The binder covers one face of a helix on a bacterial DUF1330 domain-containing protein, along with parts of the neighbouring strands. Alanine, leucine and proline make up the middle of this surface, with charged and polar side chains around it. All structures and effects on binding described here are computed by a prediction model, and none is measured at the bench.

Target sequence: MAKAYLISIYSEIHDTEKLKAYAADALPALQAHGATPLARGSEIVSKEGNKPLRAVVMEFDSMEAAKKAYGSEEYKGALAKLEGGVERQLFLIEGL

Starting minibinder, 74 residues: MSVKEIKRAIARDVLRVLSKFGQEGGIAAMRSGDRYIVYVTVSEYDLEVIRRIREEVVRYNPDKILVFQFLELQ

Structure prediction before any mutation:
């Protein structure tokens, strides 16, 4: 079964307290649904395009598991705390 | 009590203890078979605080089998 990845790339952080509150809940929520953090932070070496402020890579055992985690009540609760606090691209991608 | 109500009660108890020790953190609880796995983020990884969280949450939930996993929020 192919792995899947939640990838989040931050372009703006407007409210560090909202991001902190979100992250505190989001991490356990995603882990409860099978996430393994592979990369998380701002130690980024940019090669092309605009440098992200922060990036996150979470691994799941399958795309189904990733979708379930994203749609979970636990993650939805964390998301509510983030509202308006950042600008980011967040997506799920199937691994090889 | 429903699984949802039980998870909420566990979360309330964890958050109360985190607040008591000045910790910023979060919690998710998942039913797994005959137990609840309780995932907790803490702002400071202090073994005494972690021990007290386990003890107090178990005390408030004596009829549950709880398995804790702690992570430091970075």
């Amino acid at each position: 079964m192919a792995k899947a990845y939640l990838i989040s790339i931050y372009s703006e952080i407007h409210d560090t307290e909202k991001l902190k509150a979100y992250a505190a809940d989001a991490l356990p929520a995603l882990q409860a649904h099978g996430a393994t953090p592979l990369a998380r932070g701002s130690e980024i070496v940019s090669k092309e395009g605009n440098k992200p402020l922060r990036a996150v890579v979470m691994e799941f055992d399958s795309m189904e598991a990733a979708k379930k985690a994203y749609g979970s009540e636990e993650y939805k609760g964390a998301l509510a705390k983030l509202e308006g606090g950042v600008e980011r691209q967040l997506f799920l991608i199937e691994g090889l | 009590m429903s699984v949802k109500e039980i998870k909420r009660a566990i979360a309330r108890d964890v958050l109360r203890v985190l607040s008591k020790f000045g910790q910023e953190g979060g919690i998710a609880a998942m039913r797994s078979g005959d137990r609840y796995i309780v995932y907790v983020t803490v702002s400071e990884y202090d073994l005494e605080v972690i021990r007290r969280i386990r003890e107090e949450v178990v005390r408030y939930n004596p009829d549950k089998i709880l398995v804790f996993q702690f992570l430091e929020l970075q």

The starting binder lays three strands across the site. Its Tyr39 and Thr41 sit over the target's Pro28, Leu71 meets target Leu27, and Glu24 pairs with target Lys20. Every substitution below is in the binder, and each step is built on and compared with the running best, initially this starting design.

## Step 1: Tyr39 to Glu

Changing Tyr39 to Glu sends computed binding sharply down. The tyrosine, on the second strand, rests against target Pro28, Gln31 and Ala32, whereas the variant cannot be placed reliably. A carboxylate is probably a poor cover for this mostly nonpolar patch.

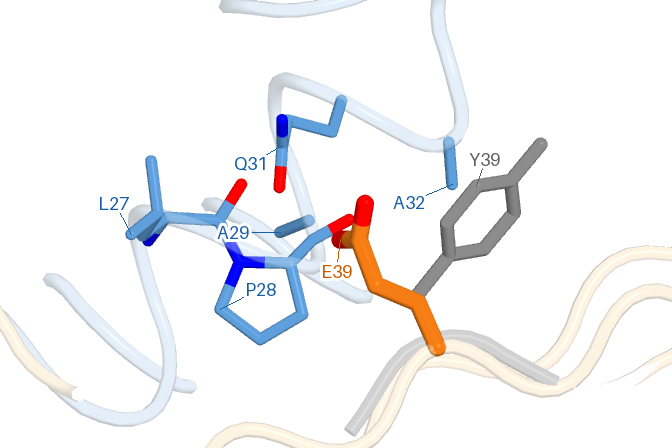
Tyr39 to Glu is overlaid on the earlier pose, with the old side chain gray, the new one orange, and target residues including Pro28, Gln31 and Ala32 blue. Dashes in these pictures mark polar contacts in a single prediction; the text follows the consensus of the predictions, so the two can differ.

## Step 2: Tyr39 to Gln

With Tyr39 to Gln, computed binding again goes far down. No dependable binding position emerges to replace the ring's contacts. Since glutamine is neutral, the missing ring seems to matter more than charge, and Tyr39 stays.

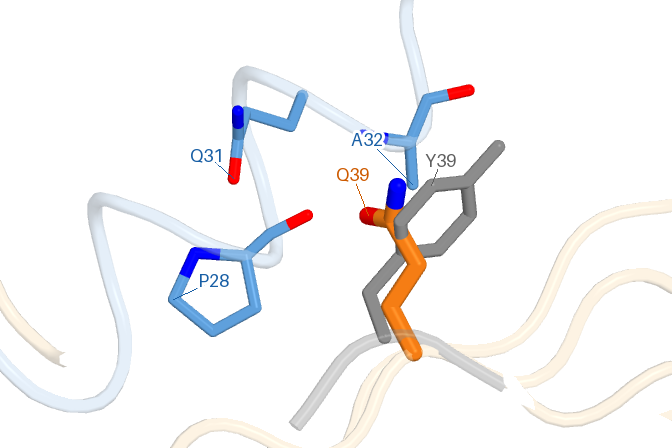
Tyr39 to Gln is overlaid on the earlier pose beside target Pro28, Gln31 and Ala32.

## Step 3: Met30 to Arg

Met30 to Arg takes computed binding up by a wide margin and becomes the running best. On the first strand, methionine touches target Ala32 and His33, while arginine keeps only Ala32. Elsewhere, binder Leu73 gains contact with target Lys20, and binder Lys7 loses its salt bridge to target Glu74. Arginine may suit this edge by packing its stem and leaving its charge in water, but the contacts do not explain so large a gain.

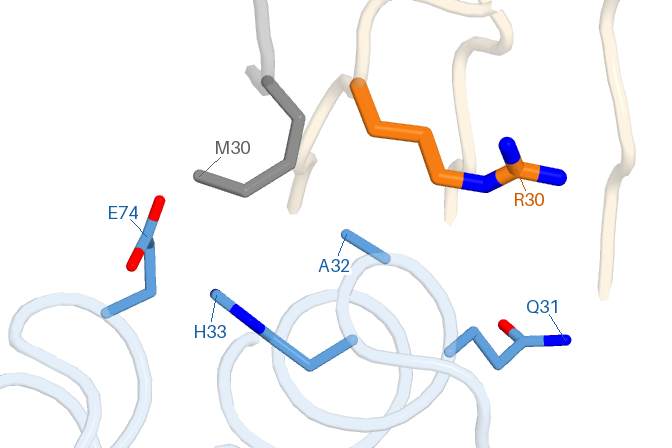
Met30 to Arg is shown with target Gln31, Ala32, His33 and Glu74.

## Step 4: Ile27 to Ala, Leu71 to Trp

When Ile27 to Ala joins Leu71 to Trp, computed binding goes up, and both are carried forward. Binder position 27 only grazes target Pro28 before and after. On the third strand, leucine reaches just target Leu27, while tryptophan also covers target Gln31 and Pro37. That broader footprint is a plausible cause, though neither substitution is tested alone.

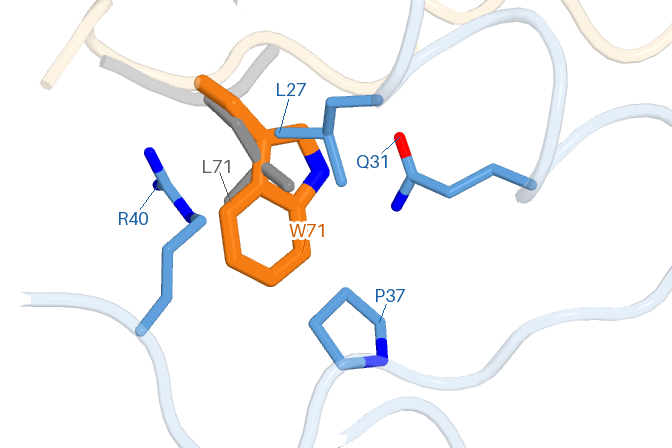
Leu71 to Trp appears among target Leu27, Gln31, Pro37 and Arg40.

## Step 5: Tyr39 to Phe

Tyr39 to Phe leaves computed binding about level. Phenylalanine covers the same target Pro28, Gln31 and Ala32, and binder Arg30 adds a hydrogen bond to the backbone of target Gln31. The ring apparently does the work without needing the hydroxyl. The running best keeps tyrosine.

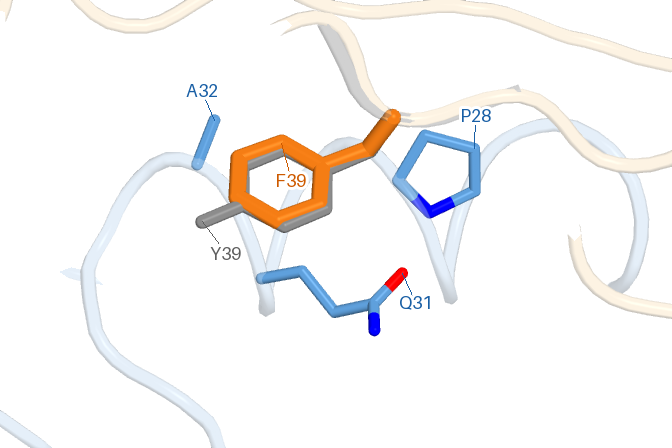
Tyr39 to Phe is shown against target Pro28, Gln31 and Ala32.

## Step 6: Glu24 to Lys

After Glu24 to Lys, computed binding hardly moves. This loop residue gives up its salt bridge to target Lys20 and finds no lasting partner. The bridge may be worth little, as is common where water competes for both charges. Glu24 is retained.

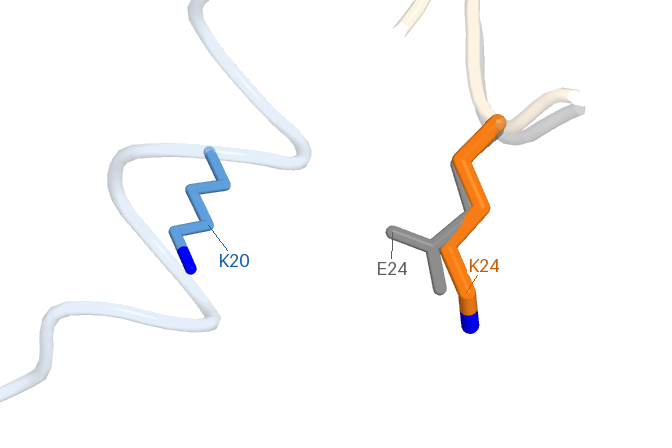
Glu24 to Lys is drawn with target Lys20.

## Step 7: Glu72 to Arg

Glu72 to Arg makes little difference to computed binding and is not kept. Both residues form a backbone hydrogen bond from the third strand to target Arg40, which probably explains why reversing the side chain's charge is tolerated.

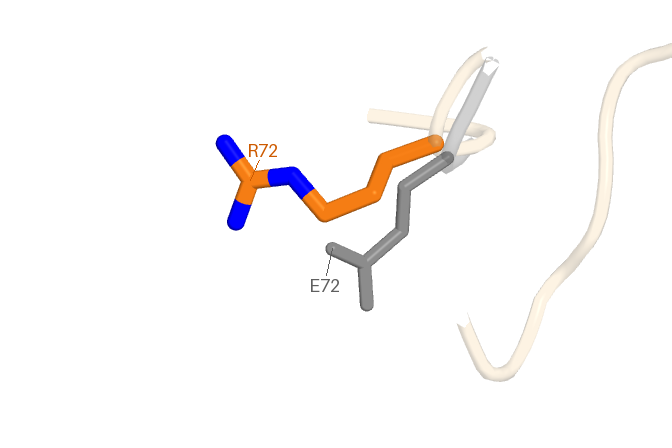
Glu72 to Arg is shown with no target residue near enough to draw.

## Step 8: Leu73 to Asp

Switching Leu73 to Asp brings computed binding down. The loop leucine lies against target Lys20, Ala23 and Ala24, and aspartate trades this for a salt bridge to target Arg40. The binder also loses Glu24's bridge to target Lys20, Thr41's packing against target Leu27 and Glu72's backbone bond to target Arg40. The new charge pair seemingly cannot repay those losses.

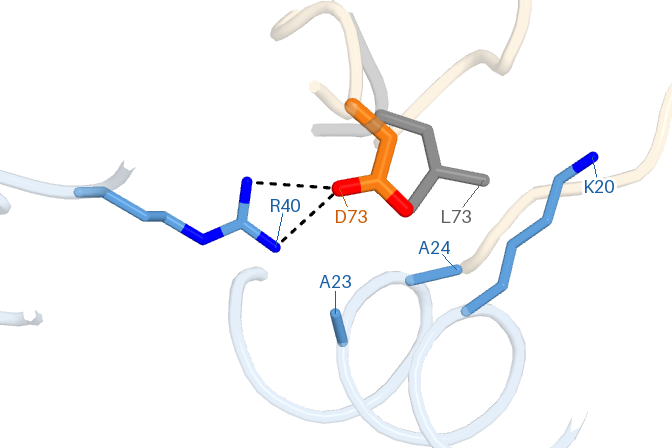
Leu73 to Asp appears with target Lys20, Ala23, Ala24 and Arg40.

## Step 9: Gly26 to Trp, Leu73 to Asp

Combining Gly26 to Trp with Leu73 to Asp drives computed binding far down. Gly26, on the first strand, skims target Ala24, Asp25 and Pro28, and the variant has no convincing placement. The fall exceeds that from Asp73 alone, suggesting that there is no room for an indole between strand and helix.

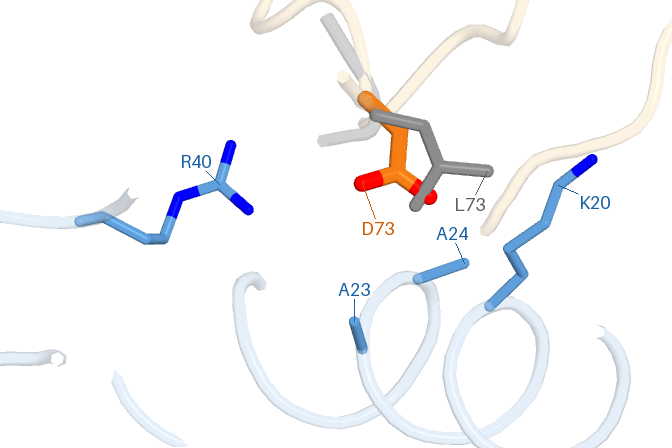
Leu73 to Asp is drawn near target Lys20, Ala23, Ala24 and Arg40.

## Step 10: Glu24 to Tyr, Gly25 to Lys

With Glu24 to Tyr and Gly25 to Lys, computed binding goes down steeply. Tyrosine replaces the salt bridge with a hydrogen bond to target Glu17 and packing against target Lys20 and Ala21. Lysine, like glycine, only brushes target Ala24 and Asp25, while binder Thr41 loses target Leu27. Removing glycine may strain the strand, but the contacts leave the cause unclear.

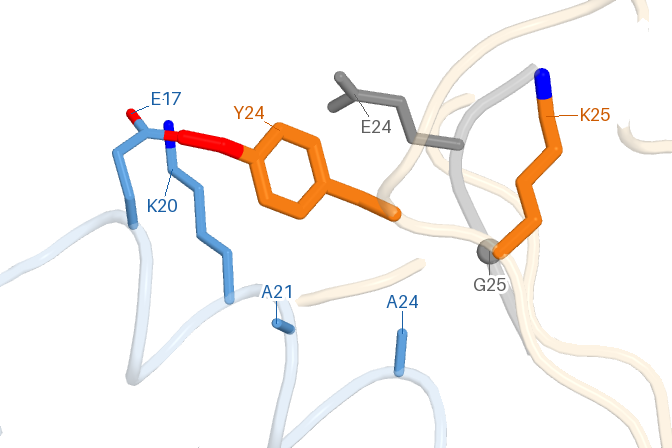
Glu24 to Tyr and Gly25 to Lys are shown with target Glu17, Lys20, Ala21 and Ala24.

## Step 11: Gln69 to Glu, Leu73 to Ile

Gln69 to Glu and Leu73 to Ile together move computed binding up, giving a new running best. Binder position 69, on the third strand, stays in marginal contact with target Gln31. Isoleucine keeps target Ala24 but gives up target Lys20 and Ala23. These contacts do not account for the improvement, and the credit cannot be divided.

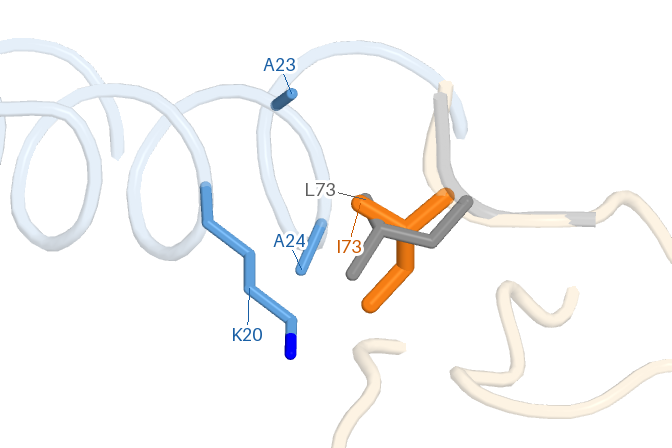
Leu73 to Ile appears beside target Lys20, Ala23 and Ala24.

## Step 12: Gly25 to Leu, Ala27 to Met

Pairing Gly25 to Leu with Ala27 to Met pushes computed binding a long way down. Leucine loses glycine's light touch on the helix, and methionine grazes target Pro28 as alanine does. As in step 10, the first strand may need its glycine, although neither step isolates that change.

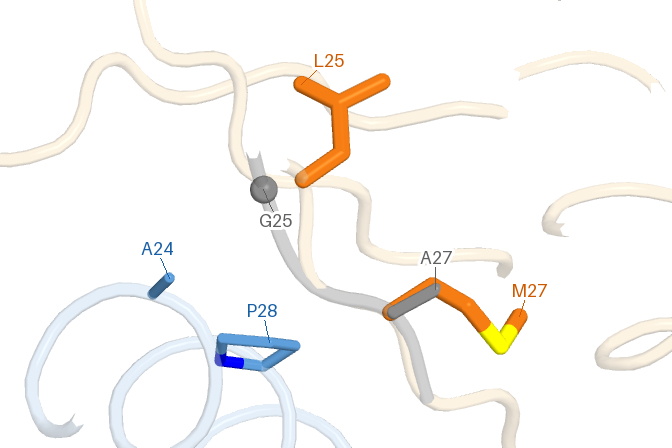
Gly25 to Leu and Ala27 to Met are drawn with target Ala24 and Pro28.

## Step 13: Tyr39 to Leu, Ile73 to Phe

Tyr39 to Leu plus Ile73 to Phe takes computed binding down heavily. The original pair covers target Ala24, Pro28, Gln31 and Ala32, while the variant's position is too uncertain to assign contacts. Leucine may be a poor stand-in for a flat ring, or phenylalanine may crowd the loop.

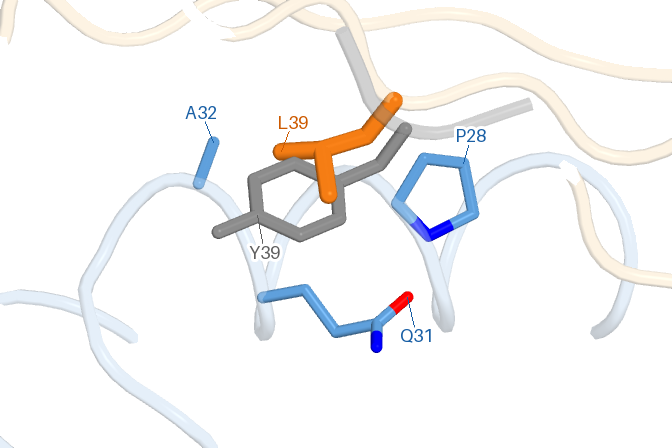
Tyr39 to Leu is shown with target Pro28, Gln31 and Ala32.

## Step 14: Gly26 to Arg, Trp71 to Ser

On changing Gly26 to Arg and Trp71 to Ser, computed binding goes sharply down. No trustworthy arrangement of the complex results. Arginine adds bulk close to the helix, and serine is too small to span target Leu27, Gln31 and Pro37, so either could be responsible.

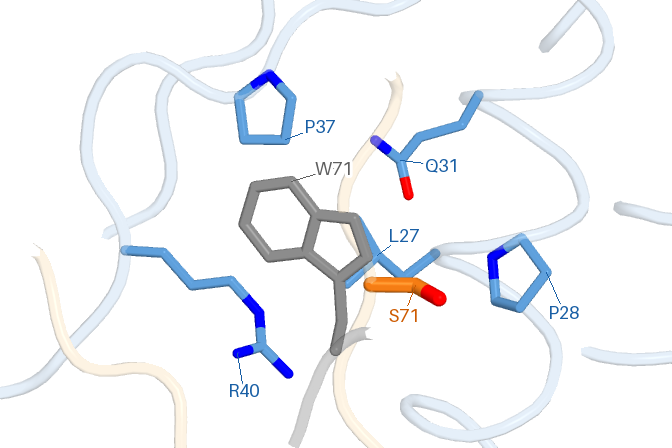
Trp71 to Ser appears among target Leu27, Pro28, Gln31, Pro37 and Arg40.

## Step 15: Glu24 to Gln, Trp71 to Val

Glu24 to Gln with Trp71 to Val sends computed binding down. Glutamine loses the bridge to target Lys20, and valine holds target Leu27 without reaching target Gln31 or Pro37. Because losing that bridge costs little in step 6, the smaller side chain at 71 is the likelier cause.

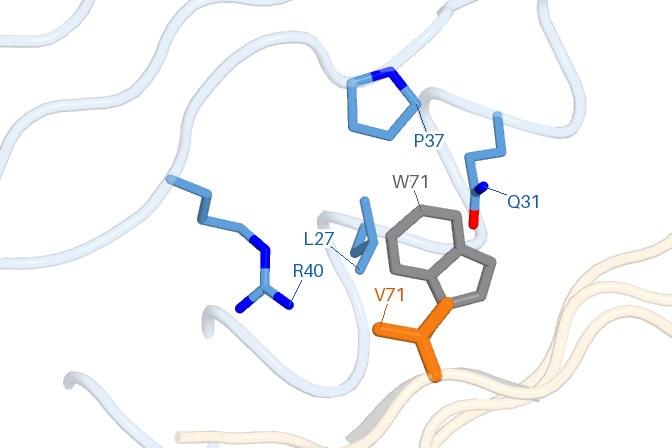
Trp71 to Val is drawn with target Leu27, Gln31, Pro37 and Arg40.

## Step 16: Gly26 to Tyr, Arg30 to Val

After Gly26 to Tyr and Arg30 to Val, computed binding goes far down. In the running best, glycine skims the helix and arginine leans on target Ala32, but the variant cannot be docked with confidence. Crowding at binder position 26 would fit steps 9 and 14, though losing Arg30 may also contribute.

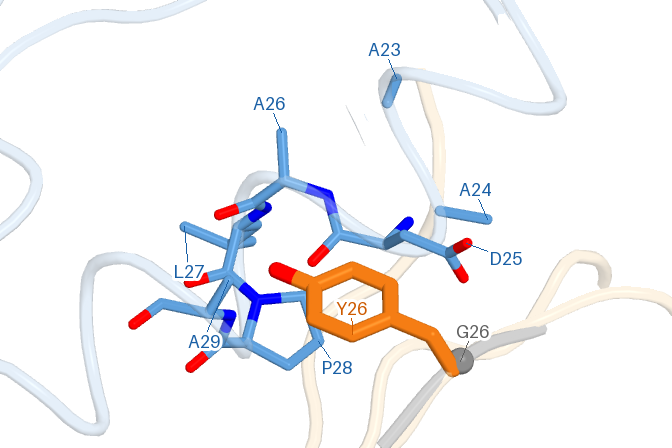
Gly26 to Tyr is overlaid on the earlier pose beside target Ala23 through Ala29.

## Step 17: Tyr39 to Ile, Trp71 to Tyr

Tyr39 to Ile and Trp71 to Tyr bring computed binding down steeply. Isoleucine keeps target Pro28 and Gln31 but misses target Ala32. Tyr71 retains tryptophan's partners, and both it and binder Glu69 gain hydrogen bonds to target Gln31. Those bonds apparently cannot offset the reduced aromatic surface.

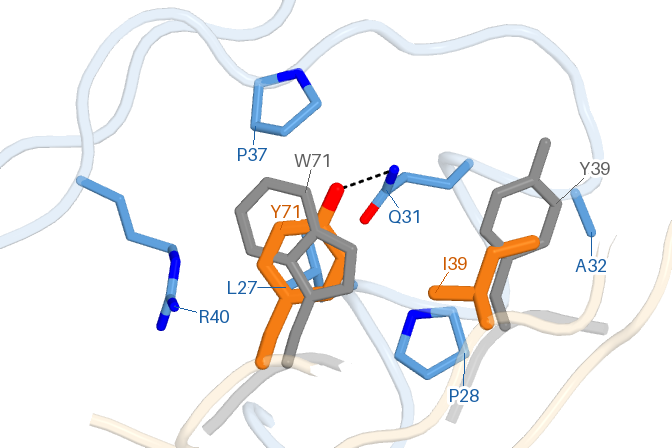
Tyr39 to Ile and Trp71 to Tyr are shown with target residues including Leu27, Pro28, Gln31, Ala32 and Pro37.

## Step 18: Ser43 to Asp, Ile73 to Ser

With Ser43 to Asp and Ile73 to Ser, computed binding goes down by a large margin. The binder's loop position 43, previously without a steady partner, now just reaches target Lys20, which loses its bridge to binder Glu24. Ser73 still touches target Ala24 and adds a backbone hydrogen bond to target Arg40. Lost nonpolar bulk at 73 would echo step 8, but the aspartate may share the blame.

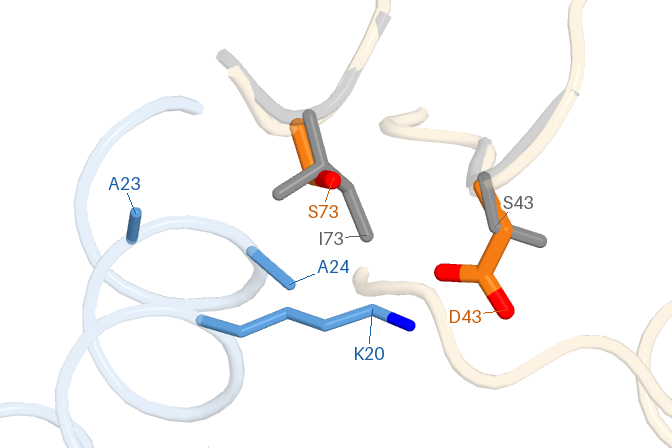
Ser43 to Asp and Ile73 to Ser appear with target Lys20, Ala23 and Ala24.

## Step 19: Tyr39 to Asn

Tyr39 to Asn drives computed binding far down. Asparagine touches target Pro28 and Gln31 and hydrogen bonds to the latter, but falls short of target Ala32. A small polar group seems unable to replace the ring's coverage.

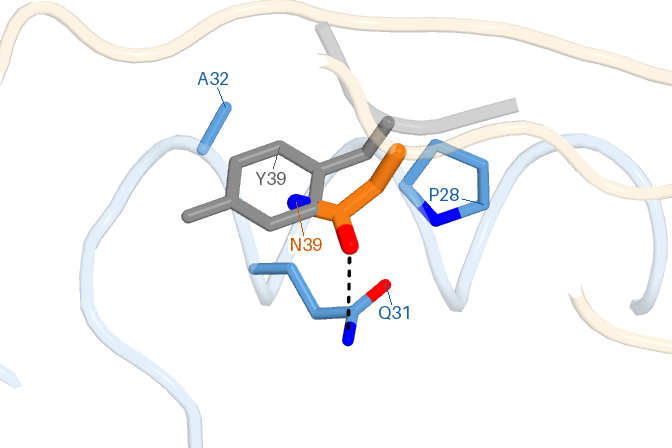
Tyr39 to Asn is drawn against target Pro28, Gln31 and Ala32.

## What this target wants

The overall best is the design from step 11, with computed binding far above the start. It carries Ile27 to Ala, Met30 to Arg, Gln69 to Glu, Leu71 to Trp and Leu73 to Ile.

Final sequence: MSVKEIKRAIARDVLRVLSKFGQEGGAAARRSGDRYIVYVTVSEYDLEVIRRIREEVVRYNPDKILVFEFWEIQ

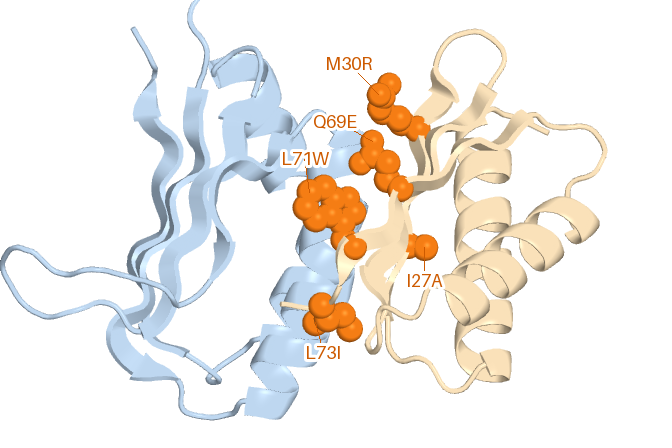
The final complex has the target in pale blue, the binder in pale orange, and side chains that differ from the start as orange spheres.

The predictions favor an aromatic ring, Tyr or Phe, at binder position 39 over target Pro28, Gln31 and Ala32, with Arg30 beside it at the edge. They also lean toward Trp71 across target Leu27, Gln31 and Pro37, and an aliphatic residue at 73 against target Ala24, though that evidence comes mostly from paired substitutions. Binder Ala28 and Thr41, never varied, complete the packing around target Pro28, and Thr41 hydrogen bonds to the backbone of target Ala24.

Charge reversal at binder position 24 or 72 makes little predicted difference. The things to avoid are a nonaromatic residue at 39, small or polar residues at 71 and 73, and probably any bulky replacement for Gly25 or Gly26. On this surface, the predictions favor keeping close nonpolar coverage over trading it for an extra hydrogen bond or salt bridge.